The target was a polymerase beta nucleotidyltransferase domain-containing protein from Brevundimonas. Its site spanned helices, strands and loops, with nonpolar patches lying among charged side chains.

Target sequence: MRRAIALTRLRHLEPTLRGQGVDHLYLFGSVARDEARATSDVDVAFDVRPGASFDAFDQGRICLDLAEALGVSAVDFVERRTFSPRFAREVEPELLRVF

The binder was a nanobody (VHH), starting from this sequence: QVQLVESGGGSVQAGGSLRLSCAASGNTSTIKSMGWFRQAPGKEREGVAALDVDSGTTYYADSVKGRFTVSLDNAKNTVYLQMNSLKPEDTALYYCAAVAAKPYGGEPELIPTWYWGQGTQVTVSA

Here is the predicted structure of the unmutated complex.
Amino acid sequence: MRRAIALTRLRHLEPTLRGQGVDHLYLFGSVARDEARATSDVDVAFDVRPGASFDAFDQGRICLDLAEALGVSAVDFVERRTFSPRFAREVEPELLRVF
Amino acid sequence: QVQLVESGGGSVQAGGSLRLSCAASGNTSTIKSMGWFRQAPGKEREGVAALDVDSGTTYYADSVKGRFTVSLDNAKNTVYLQMNSLKPEDTALYYCAAVAAKPYGGEPELIPTWYWGQGTQVTVSA
């Protein structure tokens, strides 16, 4: 998937995702670098709004909404605060802010 | 990659029962959890039931506790949802989900990847 297409589709969801407790959304990995191939995963990171009620069922529901918007059957969907220090050091400089 | 195929949906009268199945194929050894989500017309998608593969721990939405049971046949990589005492409000498209722990790029870090089936329709008439 081209980076510009992924950004456009995900930005269209901003009002809905904010209403569901998502504070920020980011692309990372090969799509964010515009290096994705047909077999590449779509890597998405997110922040939860402070004080929002947000559990694993909320995460799964939102992930399915993202998969449909992107036209894919699988998405890497990771809360940014769960990054290990090593992972954060490698990935955070590459994060592409969607909203 | 993991593929999920649901079956067992259909129509039933209130008070009846159905059993949904979801077969996983592909890199199934990476799966950490499996579960069920549903979406009724005009409603948001919601989690229904989930199971942690390693511990066997189960989780349920409050609206289905005591009526639905999630279970796993590890030998077949198949999760089931037994739905008893069905109500009209249980009418929905039911999706199977799996969460796999997968390497990111060339890094040793494992991150969760969510996989989804296409869904199976359950209709409960009054």

Residues are numbered sequentially along each chain, not by an antibody scheme. Nothing was measured: the structures were predicted, and every statement about binding was inferred from them.

In the starting model, the binder's framework residues F37, R45 and W116 lay against the target helix carrying F57, G60 and L64. The binder's CDR3 loop covered the target's F28, V78, F87 and V91 and reached its charged D41, D76 and R86. Each round made one or more substitutions in the working design, meaning the best design up to that point, and was judged against it.

Round 1 examined I111L+Y115A in CDR3. Predicted binding was unaffected. The binder's I111 had rested on the target's D76, V78 and F87, and leucine, of the same size but differently branched, exchanged V78 for F28. A115 gave up the tyrosine's contact with target A74. Elsewhere, binder K102 gained a salt bridge to target D76, while binder E109 lost its hold on target S84 and F87. Gains and losses may have balanced, and neither substitution was kept.

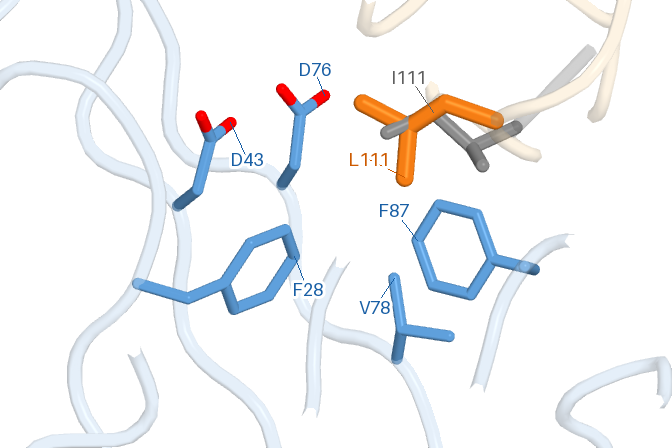
I111L beside target F28, D76, V78 and F87, with the old side chain in gray, the new one in orange and target residues in blue. Only one of the repeated predictions is pictured each time, with dashes for its possible hydrogen bonds; only those that persist from model to model count as bonds in the text.

In round 2, Y104F in CDR3 seemed to leave predicted affinity where it was. Removing the hydroxyl cost the hydrogen bond to the backbone of target G29, but the ring still sat against target F28, F87 and V91. This suggested that the ring mattered more than its hydroxyl. The working design kept tyrosine.

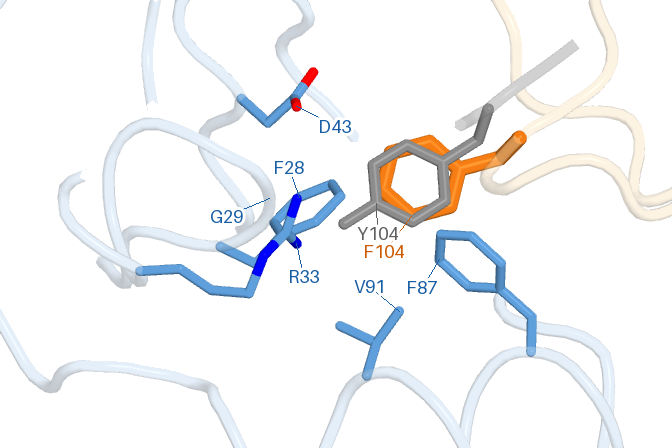
Y104F among target F28, G29, F87 and V91.

The modelled outcome of P108S, in round 3, was a complex of unchanged stability. This CDR3 proline had leaned on target R86, which serine only grazed. The salt bridge to R86 passed from binder E107 to binder E109, perhaps making up for the lost packing. Serine was not adopted.

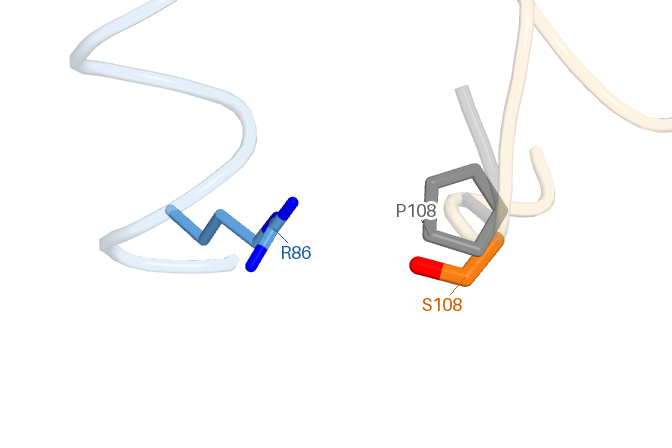
P108S next to target R86.

Round 4 tested E109R+I111V, and predicted binding was diminished. The binder's E109 had hydrogen-bonded to target S84 and lain against F87, whereas arginine bonded to the backbone of target T82. The shorter valine still met target D76 and F87 but no longer reached V78. Either a positive charge near target R86 or thinner nonpolar packing could have been responsible, and the pair was dropped.

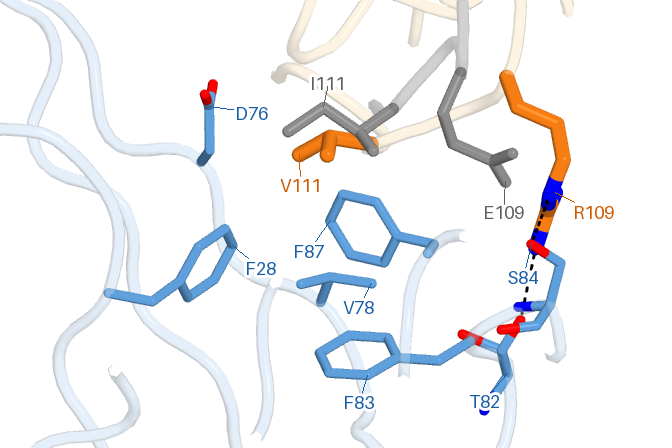
E109R+I111V with target V78, T82, S84 and F87.

It appeared from round 5 that Y104N+E109R left computed affinity lower. Asparagine only brushed target F28, where tyrosine had covered F28, G29, F87 and V91, and this time the binder's R109 found no lasting partner. Loss of the aromatic ring was a plausible cause, though its effect could not be separated from the charge reversal. The working design stayed as it was.

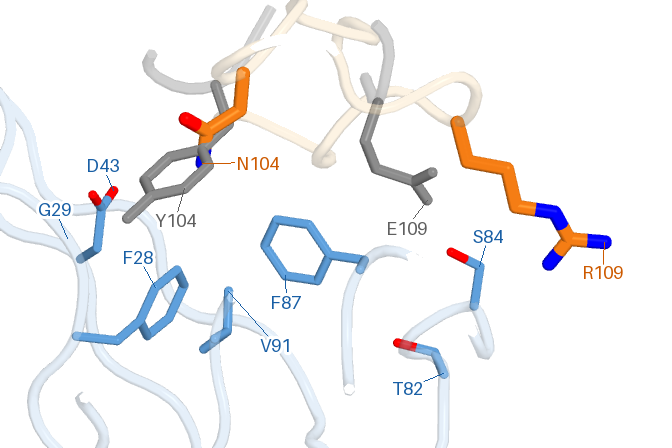
Y104N+E109R with target F28, G29, S84, F87 and V91.

For I111T+T113I, in round 6, the predicted outcome was a destabilized complex. The small, polar T111 retained target F87 but lost D76 and V78. Nearby in CDR3, I113 touched target D41, A74 and D76 but could not supply the threonine's hydrogen bond to D76. The swap probably matched both surroundings poorly, putting a hydroxyl by a nonpolar patch and a hydrocarbon by carboxylates. It was discarded.

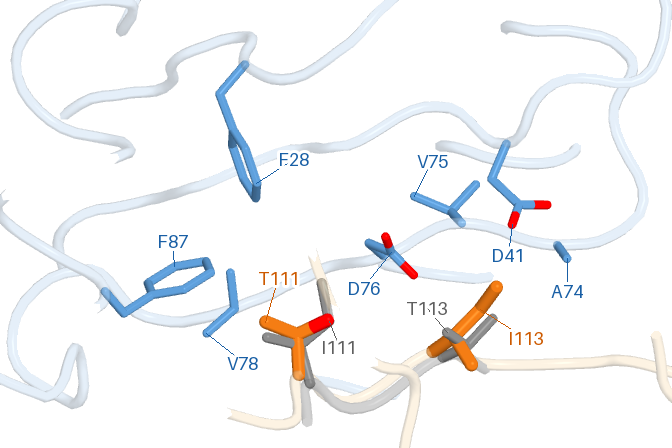
I111T+T113I with target D41, A74, D76, V78 and F87.

Round 7 looked at Y104D alone, which diminished modelled binding. Aspartate made no stable contact, giving up both the ring's packing and the hydrogen bond to target G29. Binder E109 also came away from target S84 and F87, and binder P112 from target V78. Since phenylalanine had been tolerated, the likely lesson was that this hydrophobic patch needed a large nonpolar surface, which a short carboxylate lacks. Tyrosine stayed.

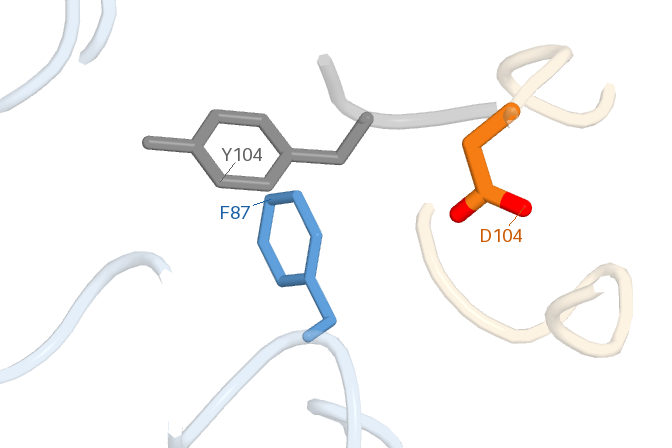
Y104D near target F87, with the old binder laid onto the new pose.

In round 8, G105D+E107R in CDR3 seemed to leave predicted affinity higher. Glycine had made no lasting contact, while D105 formed a salt bridge with target R33. Binder E107 had paired with target R86 but sat close to the like-charged E90. Arginine paired with E90 instead, although it came near target R33. Better charge matching apparently outweighed this and the loss of binder T113's hydrogen bond to target D76. Neither substitution could be credited alone, and both entered the working design.

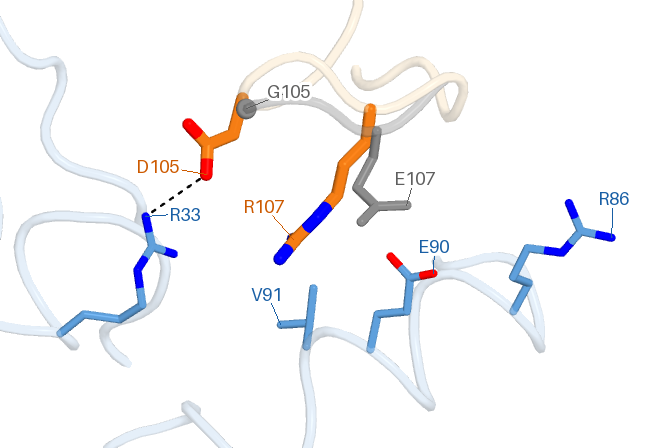
G105D+E107R with target R33, R86 and E90.

The computed outcome of D105E, in round 9, was a complex about as stable as the new working design. The longer acid kept the salt bridge to target R33 and added a hydrogen bond to the backbone of target S30, but it also approached the negative charge of target D43. These effects may have cancelled, and aspartate was retained.

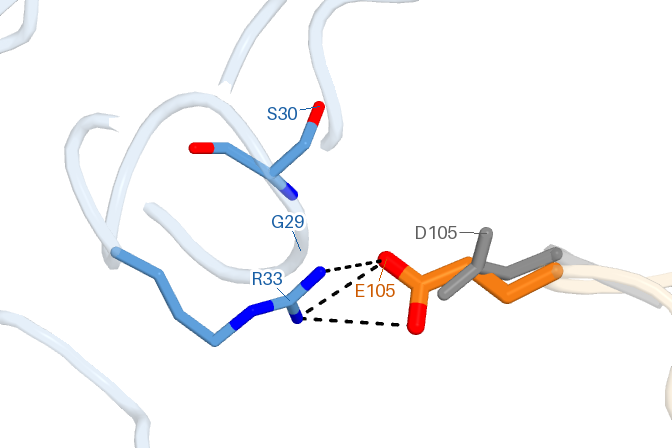
D105E beside target G29, S30 and R33.

Round 10 examined Y59R in CDR2. Expected binding was unaffected. The tyrosine had only skimmed target F57, whereas arginine lay against it and formed a salt bridge with target D55. The new contacts brought no evident benefit, possibly because such an ion pair competes with water, and the substitution was not kept.

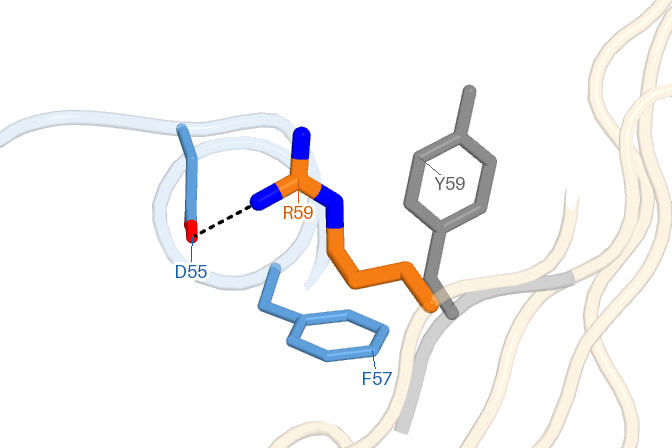
Y59R beside target D55 and F57.

It appeared from round 11 that P112Y in CDR3 left modelled affinity higher. Its own contacts did not explain this, since proline had rested on target V78 and tyrosine hardly reached it. Elsewhere, binder K102 gained a salt bridge and binder T113 a hydrogen bond to target D76, while binder Y104 settled against target V91. Removing proline's backbone constraint may have let the loop seat better. Y112 was carried forward.

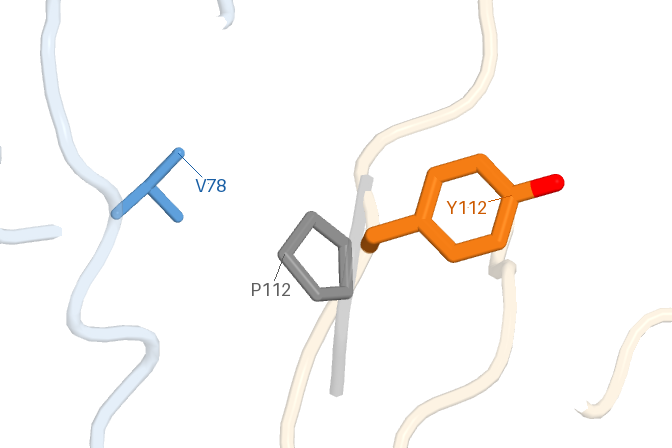
P112Y next to target V78.

When Y104F returned in round 12, the predicted outcome was unchanged stability. In this background the tyrosine hydrogen-bonded to target E94 as well as to the G29 backbone. Phenylalanine lost those bonds and the contact with target V91, but nestled against target F28, G29, D43 and F87. Again the ring seemed sufficient, and the working design kept Y104.

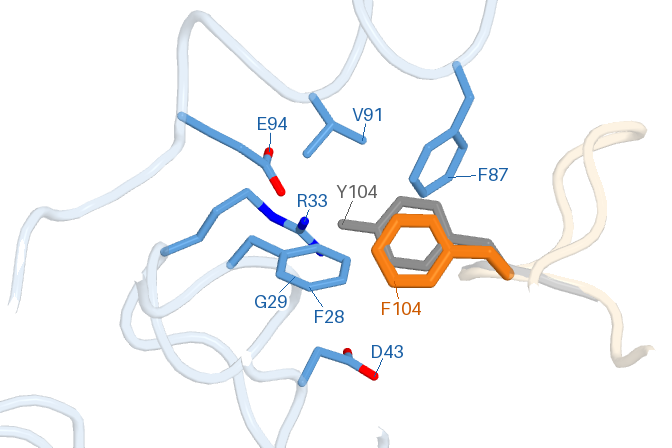
Y104F among target F28, G29, D43, F87, V91 and E94.

Round 13 tested I111F, and computed binding was enhanced. In the working design, isoleucine had touched only target D76 and F87, while phenylalanine also reached F28 and V78. The larger, flat side chain probably filled this partly aromatic patch more completely. Binder Y104 also gained a hydrogen bond to target R33 and binder R107 a salt bridge to target E94, although binder W114 left target C63. F111 joined the working design.

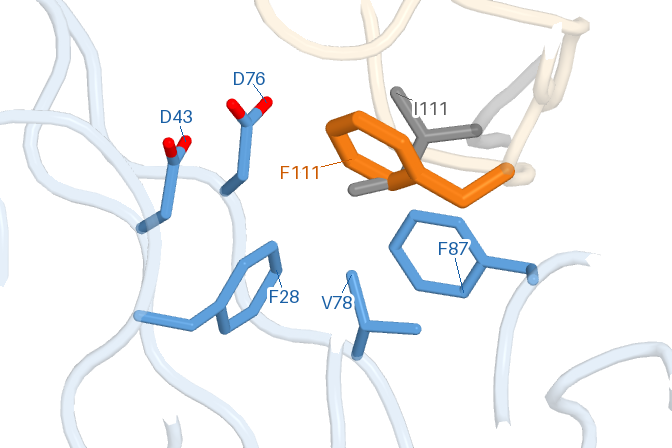
I111F among target F28, D76, V78 and F87.

In round 14, Y59F seemed to leave expected affinity where it was. With or without its hydroxyl, the binder's ring made only glancing contact with target F57. Together with the arginine result, this suggested that the position contributed little, and tyrosine remained.

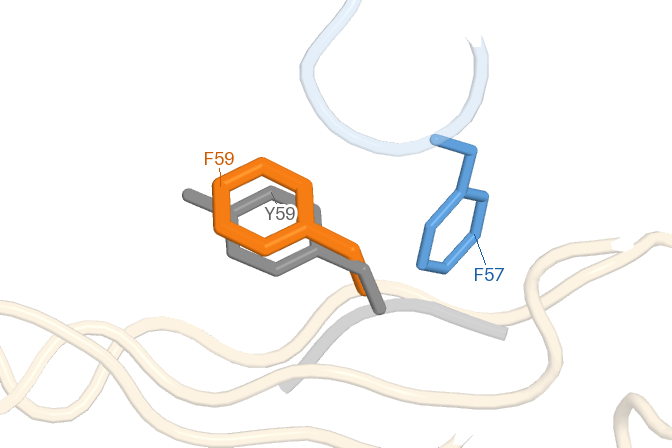
Y59F next to target F57.

The modelled outcome of D105Q, in round 15, was no appreciable change in stability. Glutamine replaced the salt bridge to target R33 with a hydrogen bond and removed the like charge near target D43. Binder R107 lost its pairing with target E94, and binder F111 its contact with target F28. A neutral polar partner for R33 apparently served about as well as an acid, but it was not adopted.

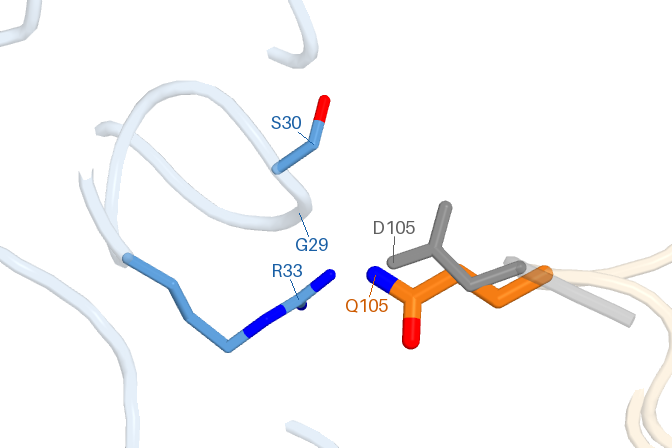
D105Q beside target G29, S30 and R33.

Round 16 revisited D105E, now with Y112 and F111 present. Predicted binding was unaffected. Glutamate again paired with target R33 and bonded to the S30 backbone, this time without crowding D43. Against that, binder Y104 lost its hydrogen bond to target R33, and binder R107 its salt bridge to target E94. The polar network seemed to rearrange without net gain, and D105 stayed.

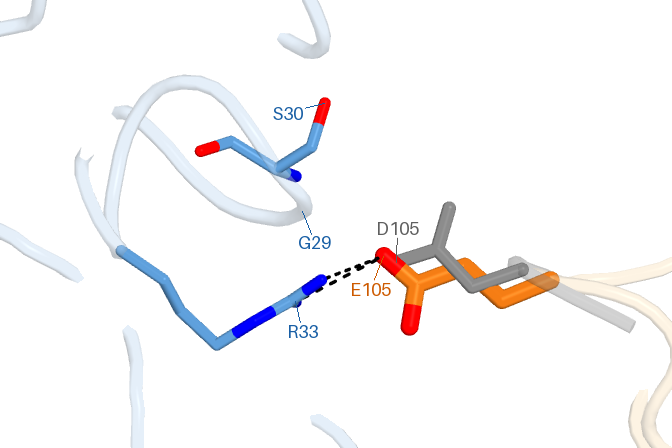
D105E with target G29, S30 and R33.

It appeared from round 17 that F111L left computed affinity lower. Leucine held on to target D76, V78 and F87 but lost F28, while binder R107 and E109 lost contact with target E94 and R86, respectively. F28 alone was unlikely to be the explanation, since that contact had appeared in round 1 and vanished in round 15 without a change in outcome. The ring's overall bulk and shape more probably mattered, and phenylalanine was retained.

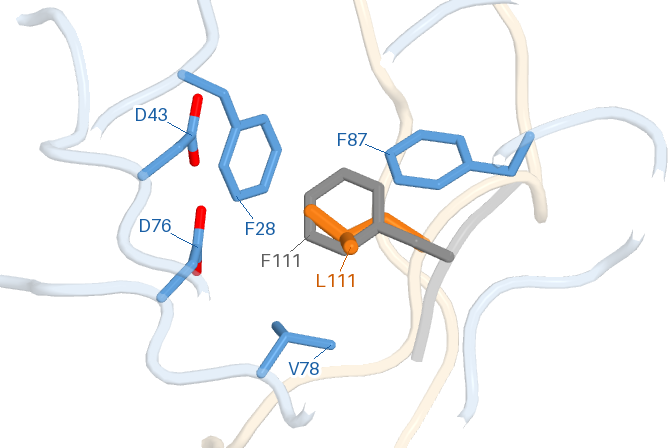
F111L among target F28, D76, V78 and F87.

For E109H+Y112L, in round 18, the predicted outcome was a complex of much the same stability. Histidine lay against target R86, F87 and E90 as glutamate had, without the like charge beside E90. Leucine, like tyrosine, scarcely met target V78, which fitted the idea that the earlier gain at binder position 112 came from removing proline. Neither substitution was kept.

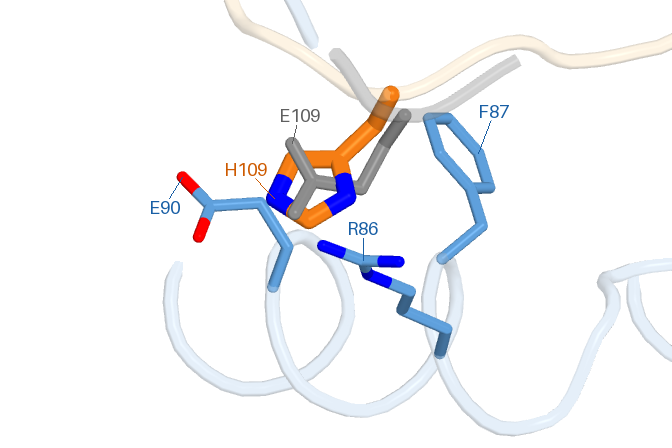
E109H beside target R86, F87 and E90.

The best design overall carried G105D+E107R+I111F+P112Y, all in CDR3. It was predicted to bind far better than the starting design, and its interface was modelled with confidence.

Final sequence: QVQLVESGGGSVQAGGSLRLSCAASGNTSTIKSMGWFRQAPGKEREGVAALDVDSGTTYYADSVKGRFTVSLDNAKNTVYLQMNSLKPEDTALYYCAAVAAKPYDGRPELFYTWYWGQGTQVTVSA

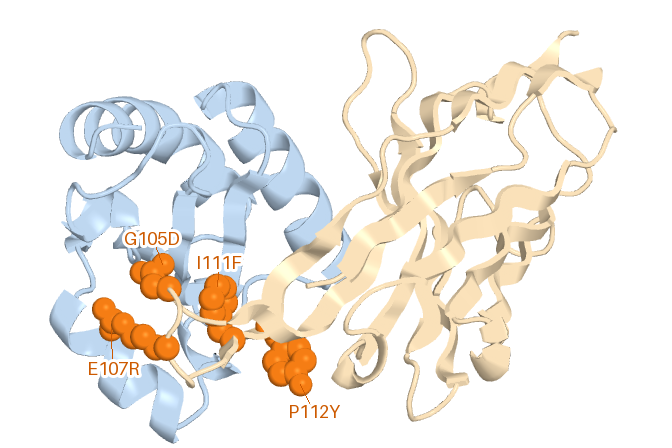
The whole final complex, with the target in pale blue, the binder in pale orange and the side chains that differ from the start as orange spheres.

Taken together, the predictions favored a binder with aromatic rings at positions 104 and 111, covering the target's F28, V78, F87 and V91. Tyrosine or phenylalanine served at 104, and phenylalanine did best of those tried at 111. Around this core, they favored an acid or glutamine at binder position 105 facing target R33, together with arginine at 107 facing target E90 and E94. At binder position 112 they preferred tyrosine to proline, with leucine apparently an adequate alternative.

The final model also paired binder K102 with target D41 and D76, and binder T113 with D76. The binder's F37, R45, W114 and W116 held the target helix running from A56 to E68, though these and K102 were never varied. Substitutions at binder positions 59 and 108 made little difference. The predictions argued against a small polar or acidic residue at 104 and against giving up the ring at 111. Arginine at 109, valine or threonine at 111 and isoleucine at 113 also looked unfavorable, with the caution that each was seen only alongside another substitution.